How does a small binder grip a surface that is greasy and charged at once? The site on this target, SEC-C domain-containing protein, poses that problem. Its helices offer oily side chains such as Phe42, Leu63, Ile67 and Phe69, but Lys62, Glu65 and Glu66 sit among them. Beside the helices, strands and loops add Trp76, Tyr102, His111, Val131 and the acidic Glu134. A binder has to cover the oily parts without leaving the charges unanswered.

The binder is a nanobody, which reaches the target through three loops, CDR1, CDR2 and CDR3. Everything here, structures and binding outcomes alike, is computed from models of the two proteins together; nothing has been measured.

Target sequence: MKEANLCPCGSGKMYAQCCELYHKNYNAPTCETLMRSRYSAFVFGLIDYLYETTHPSHRTKKLKEEITFTCKGLAWTKLEVLETWQGGENDKVGKVSFRASYVQDGHEGLHGEHSRFKRYGKAWMYVDGEVKGE

Starting nanobody: QVQLVQSGGGLVQAGGSLRLSCAASVRLFIFYGMGWYRQAPGKQRELVADILAPGKPDYADSGKGRFTISRDNAKNTVYLQMNRLKPEDTAVYYCHALRRFLGRIEAWGQGTQVTVSS

This is the structural model for those sequences.
Amino acid sequence: MKEANLCPCGSGKMYAQCCELYHKNYNAPTCETLMRSRYSAFVFGLIDYLYETTHPSHRTKKLKEEITFTCKGLAWTKLEVLETWQGGENDKVGKVSFRASYVQDGHEGLHGEHSRFKRYGKAWMYVDGEVKGE
Amino acid sequence: QVQLVQSGGGLVQAGGSLRLSCAASVRLFIFYGMGWYRQAPGKQRELVADILAPGKPDYADSGKGRFTISRDNAKNTVYLQMNRLKPEDTAVYYCHALRRFLGRIEAWGQGTQVTVSS
Repeated sequence: MKEANLCPCGSGKMYAQCCELYHKNYNAPTCETLMRSRYSAFVFGLIDYLYETTHPSHRTKKLKEEITFTCKGLAWTKLEVLETWQGGENDKVGKVSFRASYVQDGHEGLHGEHSRFKRYGKAWMYVDGEVKGE
Repeated sequence: QVQLVQSGGGLVQAGGSLRLSCAASVRLFIFYGMGWYRQAPGKQRELVADILAPGKPDYADSGKGRFTISRDNAKNTVYLQMNRLKPEDTAVYYCHALRRFLGRIEAWGQGTQVTVSS
């Protein structure tokens, strides 16, 4: 199995059988799945997916510009999901703690975050996150 | 945490100039929107100028044409150049940092007094 086709989210699955499904259908069933799919969307620069999976209460007029700027300014290299609280298929709220490794301007860094998620209708949406180390 | 250390300010006669500086102790500075606010005695804190991430400088009417905000991303520093100062510009000036993406972070500098004498 060639690594070039593996999902960037670190699930061990091929992209086509992992995050691509959610990138096409906008239907991640859990907070963890949504978070992994958003990470992969940052890797591939899927601006619309990132916008549409942000909870509407947090969609600013500048959000698409911010997403685009981030995708261009960071190269994500590894994702580690640390913990989840609720956020299952039958829940309406959830939280995910993760660490993501990146390269920015030739320098390695680490972004830790405790992220909040809520359903909007049936869909899981990212609300915001508390930075837990950089 | 995020620390914003301000420098500059002081007493100046009307018509004079001052440059305020604010150094941020952060990683990923380019993703922070930076701004300057001011608060005169008995008034609410008000925006003076900001430069968002991404974004261009934007100015409140009170300083438009006289004030210039700029940032040096290599030094993690934002500046406010204030020209043709008026007594009405007398206030405590605060540096502000906001990153809304990649986790929300907001921080304020300690404030610096600007006093413009007539």

Residues are numbered sequentially along each chain. The starting nanobody is the first current lead, and each design is compared with the lead at that point.

## Design 1: CDR1 and CDR3

Q: Predict the outcome of arginine 27 to serine, leucine 28 to valine, arginine 100 to lysine and isoleucine 105 to tyrosine on complex formation with the target.

A: Complex formation is predicted to be strongly disfavoured, so the lead stays. In the lead, the binder's Leu28 lies against the target's Tyr102 and Gln104, Arg100 forms a salt bridge with Glu66, and Ile105 covers Val131. Arg27 makes only slight contacts. The model finds no reliable placement for the new version, so its contacts can't be read, and the loss can't be pinned on any one replacement.

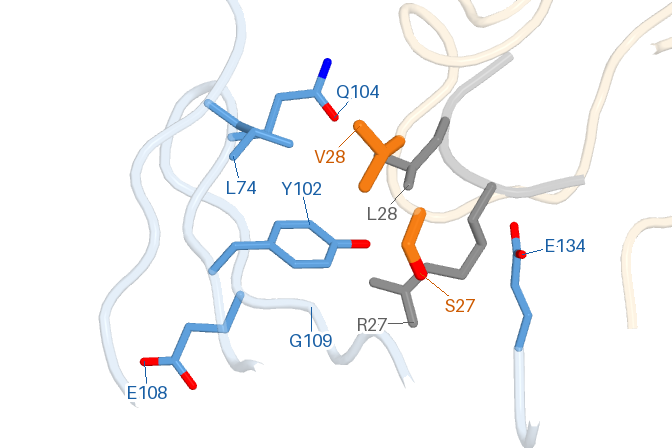
Leucine 28 to valine and arginine 27 to serine, with the old side chains in gray, the new ones in orange and target residues including Tyr102, Gln104 and Glu134 in blue. In every panel, a dashed line is a polar contact in that particular model; only those that persist from model to model count as bonds in the text.

## Design 2: a charge in CDR3

Q: Do arginine 27 to tyrosine, leucine 28 to phenylalanine, alanine 53 to isoleucine and leucine 102 to arginine improve binding, or are they a liability?

A: They're a predicted liability, and a large one; the lead is unchanged. The binder's Leu102 starts out against the target's Thr70, Leu74 and Trp76, a mostly oily spot. Arginine would bring a positive charge there, which may be part of the trouble. With four replacements and no dependable modelled pose, that remains a suspicion.

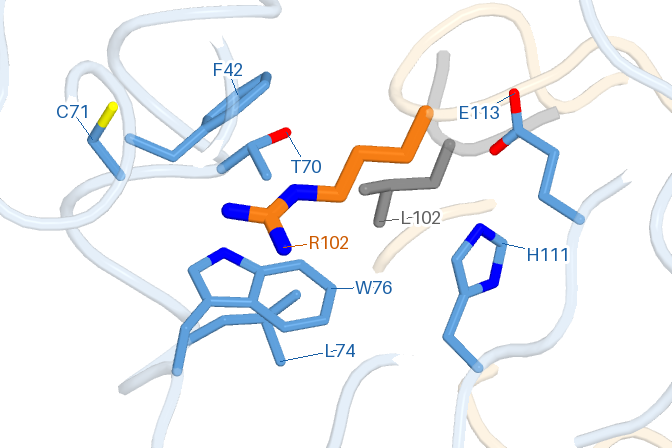
Leucine 102 to arginine, laid onto the earlier design's pose, near the target's Thr70, Leu74 and Trp76.

## Design 3: reshaping the CDR3 tip

Q: Leucine 28 to asparagine, arginine 100 to histidine, phenylalanine 101 to leucine and glycine 103 to threonine: keep or toss, binding-wise?

A: Toss; binding is predicted to worsen greatly. In the lead, the binder's Phe101 sits among the target's Phe42, Leu63, Ile67 and Thr70, while Arg100 pairs with Glu66. Leucine is still oily but lacks the aromatic ring, and histidine is a weaker match than arginine for an acid. Either change could hurt, but the model settles on no pose that would separate them.

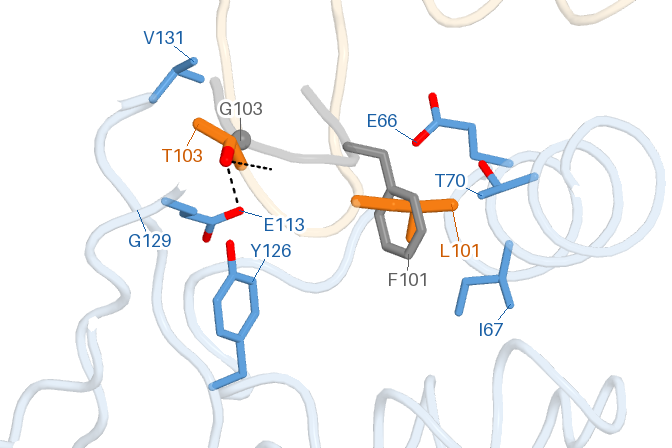
Phenylalanine 101 to leucine and glycine 103 to threonine, with the target's Glu66, Ile67, Thr70 and Glu113 among the residues drawn.

## Design 4: one oily side chain for another

Q: Predict the outcome of leucine 102 to methionine on complex formation with the target.

A: Complex formation is predicted to be strongly disfavoured, and the lead holds. Yet the binder's Met102 keeps Leu102's contacts with the target's Thr70, Leu74 and Trp76. It also reaches His111, and its backbone hydrogen-bonds there. Gly103's backbone gains a hydrogen bond to Glu113, and Ala53 gains Phe69. The only listed loss is Pro54's contact with Glu66. These contacts don't explain so large a drop.

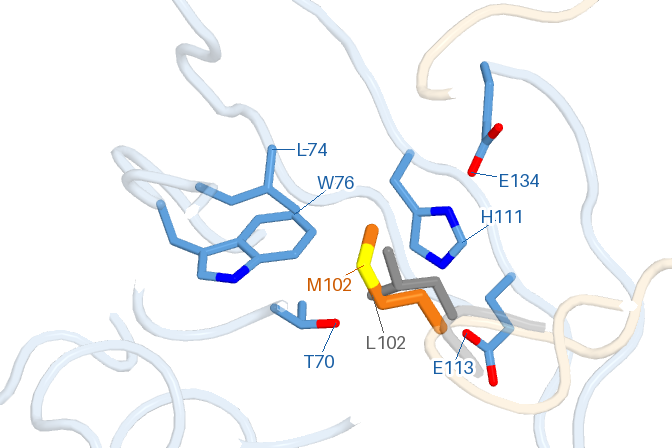
Leucine 102 to methionine beside the target's Thr70, Leu74, Trp76 and His111.

## Design 5: smaller side chains in CDR3

Q: Do arginine 27 to isoleucine, phenylalanine 101 to alanine, leucine 102 to threonine and isoleucine 105 to alanine improve binding, or are they a liability?

A: They're a liability, with a large predicted loss, so the lead stays put. In the lead, the binder's Phe101, Leu102 and Ile105 cover much of the target's oily surface, from Phe42 and Leu63 across to Trp76 and Val131. All three become smaller here, which probably removes useful packing. No trustworthy pose emerges, so their shares can't be divided.

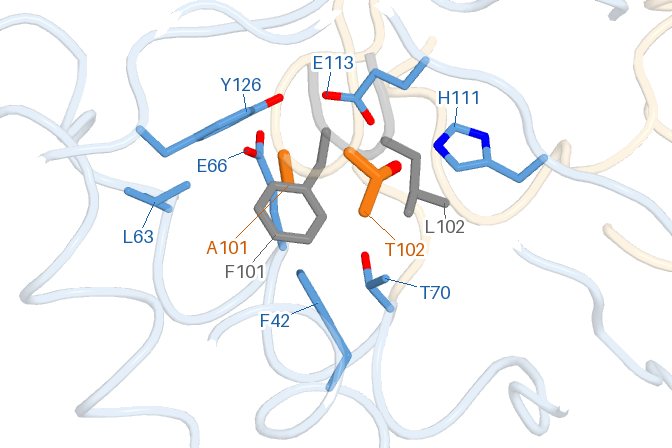
Phenylalanine 101 to alanine and leucine 102 to threonine, with the target's Phe42, Leu63, Thr70 and His111 among the residues drawn.

## Design 6: polar at 28 and 105

Q: Leucine 28 to asparagine, arginine 104 to phenylalanine and isoleucine 105 to threonine: keep or toss, binding-wise?

A: Toss; binding is predicted to worsen. The binder's Asn28 swaps packing for a hydrogen bond to the target's Tyr102, and Thr105 merely grazes Val131. Residue 104 still pairs with Gly129, backbone to backbone. The whole pose shifts, and Phe31 leaves Phe69, Thr70 and Gly73 for Trp76. Lost oily contact is a plausible cause, though the three replacements can't be untangled. The lead is unchanged.

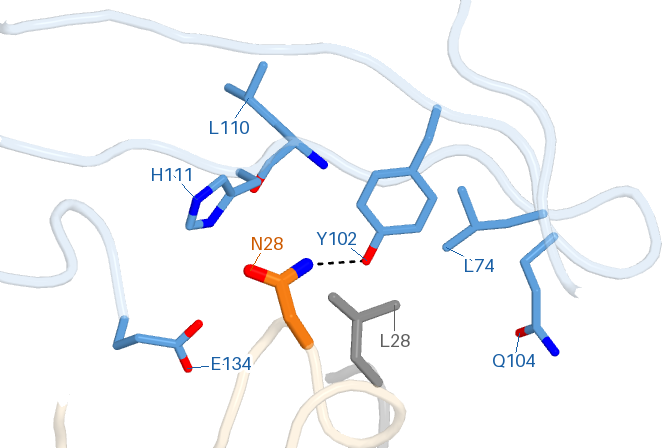
Leucine 28 to asparagine near the target's Leu74, Tyr102 and Gln104.

## Design 7: proline or serine in CDR2

Q: Predict the outcome of proline 54 to serine on complex formation with the target.

A: Complex formation is predicted to be disfavoured, so proline stays in the lead. The binder's Pro54 packs against the target's Glu65, Glu66 and Phe69; Ser54 instead hydrogen-bonds to Glu65. Nearby, Asp50 gains a salt bridge with Lys62, Leu52 touches Glu65 and Ala53 reaches Phe69, while Leu28 loses Gln104. On paper that looks like a fair trade, so the contacts don't account for the result.

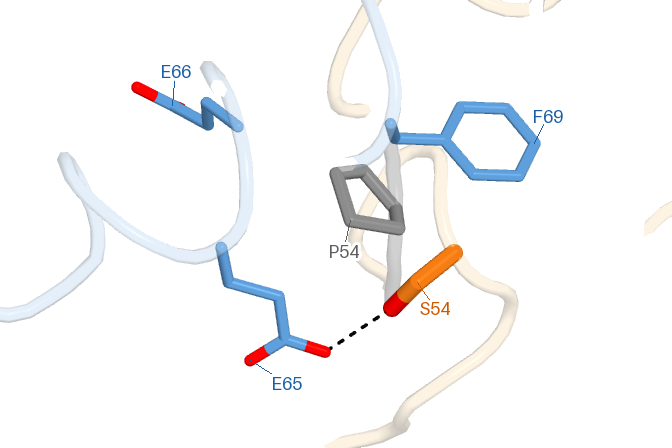
Proline 54 to serine beside the target's Glu65, Glu66 and Phe69.

## Design 8: polar groups over the helices

Q: Do isoleucine 30 to glutamine, phenylalanine 101 to histidine and arginine 104 to threonine improve binding, or are they a liability?

A: They improve predicted binding, and this becomes the current lead. The binder's Gln30 packs on the target's Phe69 and hydrogen-bonds to Gln104. His101 gives up Phe42, Leu63 and Ile67, but hydrogen-bonds to Thr70 and to the backbone of Glu66. Thr104 keeps the backbone pairing with Gly129. Side chains that can hydrogen-bond may suit this mixed surface, though the three arrived together and none can claim the gain.

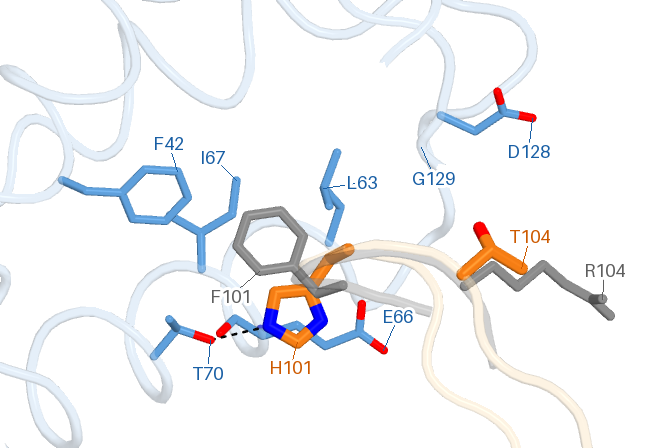
Phenylalanine 101 to histidine and arginine 104 to threonine, with the target's Phe42, Glu66, Thr70 and Gly129 among the residues drawn.

## Design 9: a side chain where there was none

Q: Glycine 33 to arginine: keep or toss, binding-wise?

A: Keep; binding is predicted to improve, and Arg33 joins the current lead. Gly33 had no steady contact with the target. Arg33 forms salt bridges with the target's Glu65 and Glu66, although it also sits close to Lys62, which carries the same charge. The binder's Asp50 now pairs with Lys62, and Leu52 packs on both glutamates, while Pro54 loses most of its packing. A positive charge facing two acids is the likely benefit.

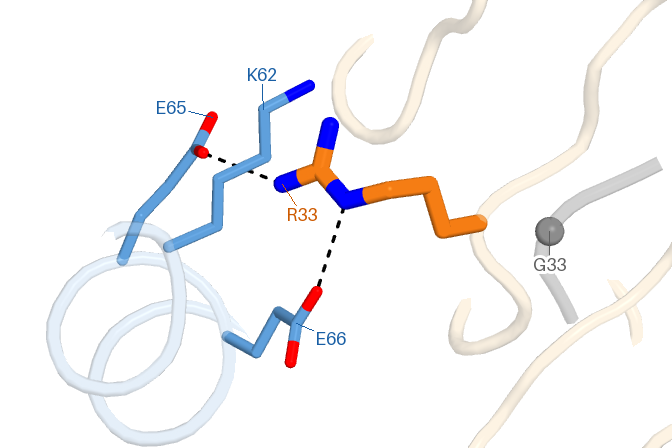
Glycine 33 to arginine facing the target's Lys62, Glu65 and Glu66.

## Design 10: position 54 beside Arg33

Q: Predict the outcome of proline 54 to serine on complex formation with the target.

A: Complex formation is predicted to be disfavoured, and the lead keeps its proline. In this lead, the binder's Pro54 only grazes the target's Phe69. Ser54 packs there and hydrogen-bonds to Glu65, but Arg33 loses its salt bridge with that same glutamate, and Leu52 moves from Phe69 to Lys62. With gains and losses side by side, the contacts don't settle why the balance tips.

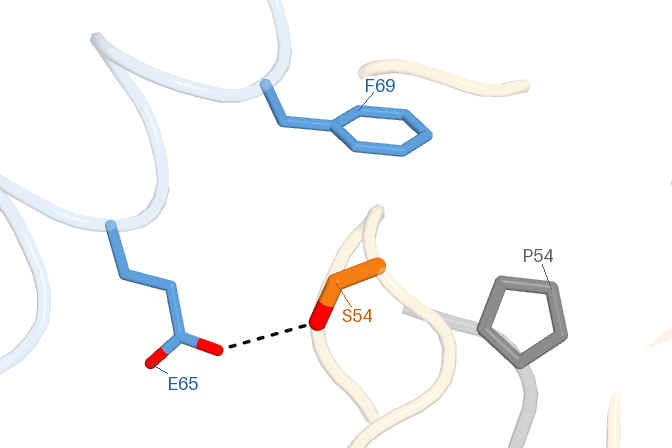
Proline 54 to serine near the target's Glu65 and Phe69, with the old binder laid onto the new pose.

## Design 11: glutamine at 28

Q: Does leucine 28 to glutamine improve binding, or is it a liability?

A: It's a liability, with a large predicted loss; Leu28 remains in the lead. The binder's Leu28 packs on the target's Tyr102, and Gln28 hydrogen-bonds to it instead. Around it, Arg27 loses Glu134, Gln30 loses its hydrogen bond to Gln104, and Leu102 trades His111 for Thr70. An oily side chain probably suits the face of Tyr102 better than a polar one does.

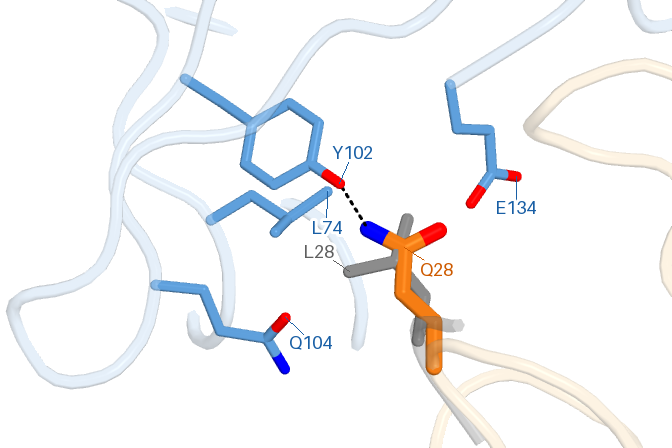
Leucine 28 to glutamine near the target's Leu74, Tyr102 and Gln104.

## Design 12: CDR2 and position 102 together

Q: Alanine 53 to glycine, proline 54 to serine, lysine 56 to threonine and leucine 102 to methionine: keep or toss, binding-wise?

A: Keep; binding is predicted to improve, and all four enter the current lead. The binder's Ser54 and Thr56 both hydrogen-bond to the target's Glu65, and Met102 packs on Leu74, Trp76 and His111. Arg33 loses both salt bridges, yet the design still gains. Serine 54 and methionine 102 each fared worse when tried alone in earlier leads, so their value may depend on their surroundings. The contacts can't say which replacement helps.

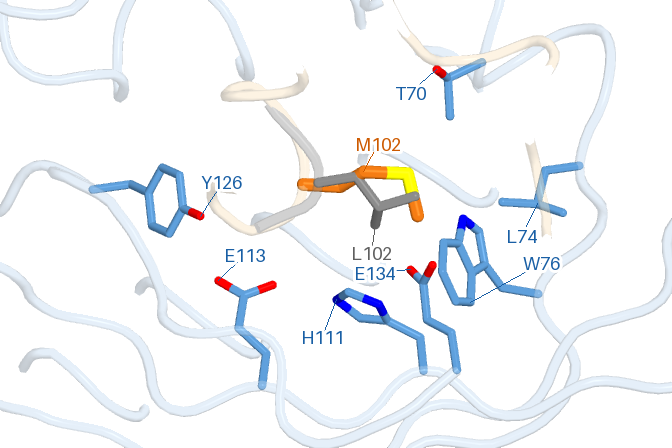
Leucine 102 to methionine near the target's Leu74, Trp76 and His111.

## Design 13: an acid in CDR2

Q: Predict the outcome of arginine 27 to histidine, phenylalanine 31 to leucine, leucine 52 to aspartate and arginine 99 to histidine on complex formation with the target.

A: Complex formation is predicted to be strongly disfavoured, leaving the lead as it was. The binder's Leu52 packs on the target's Lys62, Glu65 and Glu66, Phe31 covers Phe69 to Leu74, and Arg99 pairs with Glu134. Aspartate at 52 would put a negative charge near two glutamates, a likely source of repulsion. The modelled pose is too uncertain to weigh it against the rest.

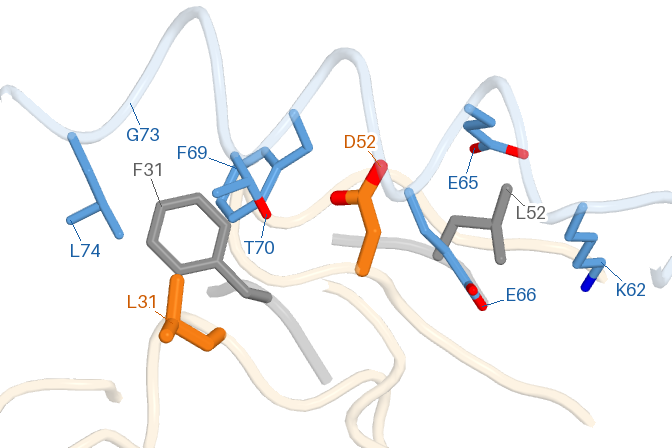
Phenylalanine 31 to leucine and leucine 52 to aspartate, with the target's Lys62, Glu65, Glu66 and Phe69 among the residues drawn.

## Design 14: bulk at glycine 103

Q: Do arginine 27 to histidine, phenylalanine 31 to leucine, glycine 103 to phenylalanine and isoleucine 105 to threonine improve binding, or are they a liability?

A: They're a predicted liability, again a large one, and the lead doesn't move. The binder's Gly103 uses its backbone to hydrogen-bond with the target's Glu113 and Tyr126, while Ile105 packs on Val131. A bulky phenylalanine at 103 could crowd that close approach. The model offers no firm placement, so the other three replacements may matter just as much.

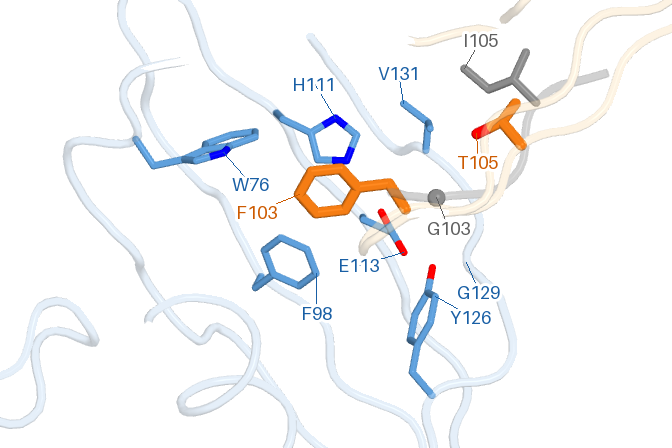
Glycine 103 to phenylalanine and isoleucine 105 to threonine, with the target's Glu113, Tyr126 and Val131 among the residues drawn.

## Design 15: an aromatic ring at 28

Q: Leucine 28 to phenylalanine: keep or toss, binding-wise?

A: Toss; binding is predicted to worsen, so leucine stays in the lead. The binder's Phe28 keeps every contact Leu28 had, with the target's Leu74, Tyr102 and Gln104, and adds Glu134. Arg27 gains a hydrogen bond to Tyr102, and His101 now packs on Thr70. Nothing listed is lost, so the contacts leave this result unexplained.

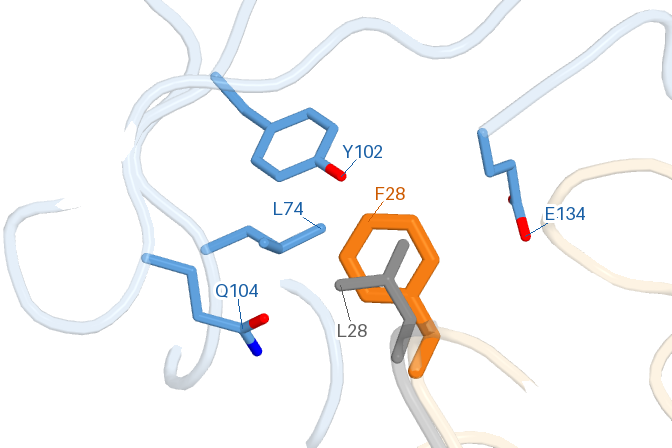
Leucine 28 to phenylalanine beside the target's Leu74, Tyr102, Gln104 and Glu134.

## Design 16: three oilier side chains

Q: Predict the outcome of glutamine 30 to isoleucine, serine 54 to proline and histidine 101 to phenylalanine on complex formation with the target.

A: Complex formation is predicted to be strongly disfavoured, and the lead stands. The binder's Phe101 regains the target's Phe42 and Leu63, but the hydrogen bond to Thr70 goes, as does Ser54's to Glu65. Ile30 and Pro54 still pack on Phe69. Arg33 also leaves Lys62, and Arg27 leaves Glu134. The extra oily contact probably doesn't repay the lost polar ones, though the three replacements can't be judged singly.

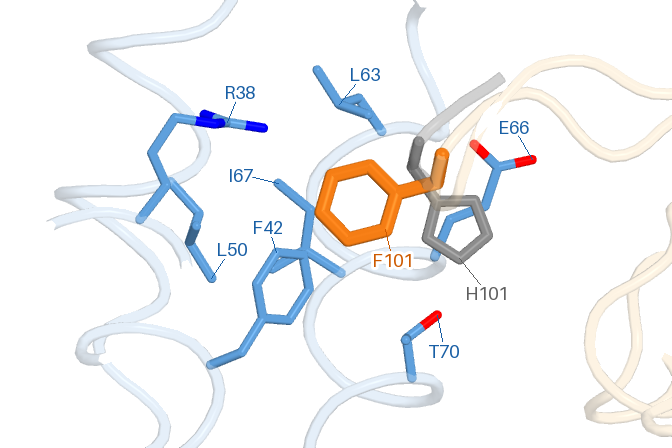
Histidine 101 to phenylalanine, with the target's Phe42, Leu63, Glu66 and Thr70 among the residues drawn.

## Design 17: proline in CDR1, arginine in CDR2

Q: Do arginine 27 to tyrosine, leucine 28 to proline, serine 54 to arginine and glycine 103 to alanine improve binding, or are they a liability?

A: They're a liability, with a large predicted loss; the lead is retained. Arginine at 54 would bring a positive charge towards the target's Glu65, which sounds attractive. But the set also removes the binder's Leu28 from Leu74, Tyr102 and Gln104, and proline's rigidity may disturb the loop. Without a believable pose, the causes stay mixed.

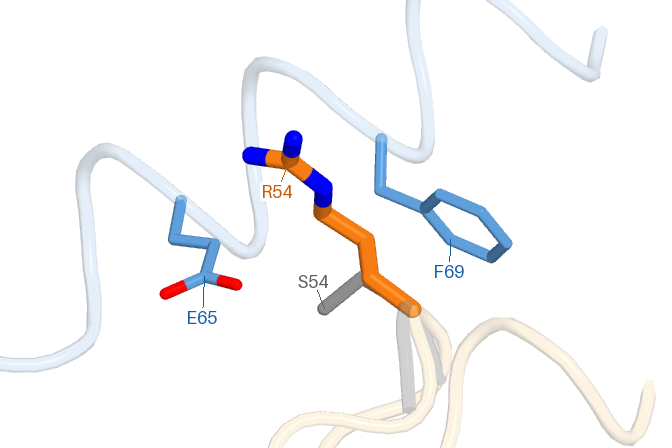
Serine 54 to arginine, laid onto the earlier design's pose, near the target's Glu65 and Phe69.

## Design 18: new charges, new neighbours

Q: Glutamine 30 to arginine, glycine 53 to glutamate and arginine 100 to tyrosine: keep or toss, binding-wise?

A: Toss; binding is predicted to worsen greatly, and the lead is kept. The new contacts look busy: the binder's Arg30 forms a salt bridge with the target's Asp105, Glu53 packs on Phe69, Tyr100 reaches His58 and Thr60, and Arg33 pairs with Glu66. Thr56, however, loses its hydrogen bond to Glu65. Adding an acid at 53, in a region already rich in glutamate, may be one cost, but the contacts don't isolate it.

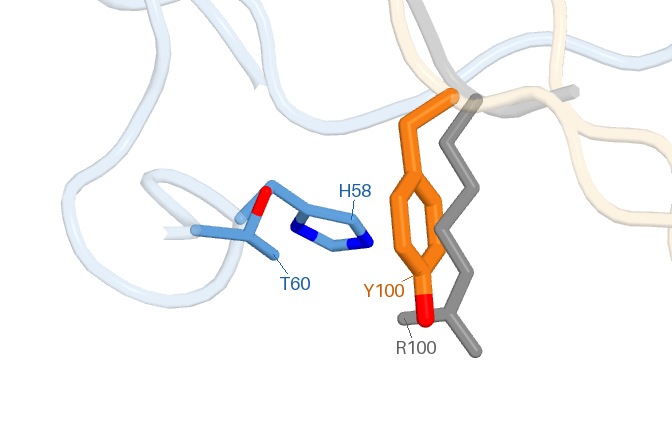
Arginine 100 to tyrosine near the target's His58 and Thr60.

## The overall best

The best design overall is Design 12, which carries the replacements from Designs 8 and 9 as well as its own. Its binding is predicted to be far better than the starting nanobody's.

Final nanobody: QVQLVQSGGGLVQAGGSLRLSCAASVRLFQFYRMGWYRQAPGKQRELVADILGSGTPDYADSGKGRFTISRDNAKNTVYLQMNRLKPEDTAVYYCHALRRHMGTIEAWGQGTQVTVSS

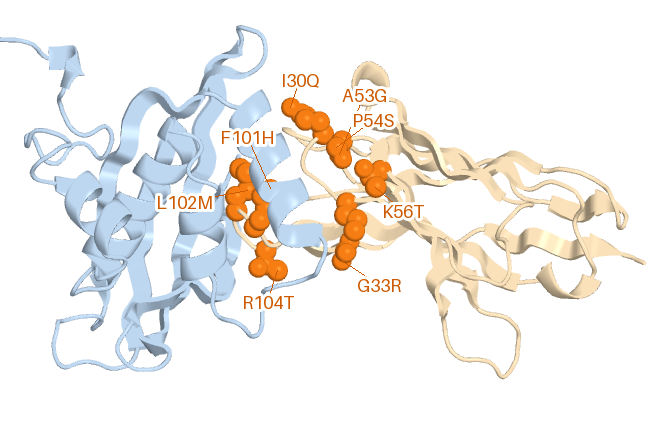
The whole final complex, with the target in pale blue, the binder in pale orange and the side chains that differ from the start as orange spheres.

## What this target wants from a binder

The predictions favor an oily core with polar and charged partners around it. In the binder, position 28 gives the clearest lesson: leucine against the target's Leu74, Tyr102 and Gln104 is preferred to glutamine or phenylalanine, each tried alone. Phe31, packed from Phe69 to Leu74, and Ile105, on Val131, also look worth keeping, though they changed only in company.

Over the acidic helix, arginine at 33 is the best-supported single gain. Its salt bridges come and go between leads, so its exact partners are less certain than its benefit. Asp50 and Asp58 answer Lys62 in the final model, and Arg99 answers Glu134. Serine at 54 and threonine at 56 can hydrogen-bond to Glu65, but serine 54 is favored only as part of a set. The same caution applies to methionine at 102, which lies against Leu74, Trp76 and His111.

At 101, histidine's mix of packing and hydrogen bonding appears in the better designs, while phenylalanine's return came with a large predicted loss, in both cases alongside other replacements. Gly103 and residue 104 work through their backbones, so a small residue at 103 seems prudent, while 104 tolerates different side chains without losing its pairing with Gly129.

The things to avoid, more tentatively, are acids near Glu65 and Glu66, a charge at 102, and wholesale trimming of the oily CDR3 side chains. More contacts alone don't promise a better prediction: several designs gained them and still fell behind.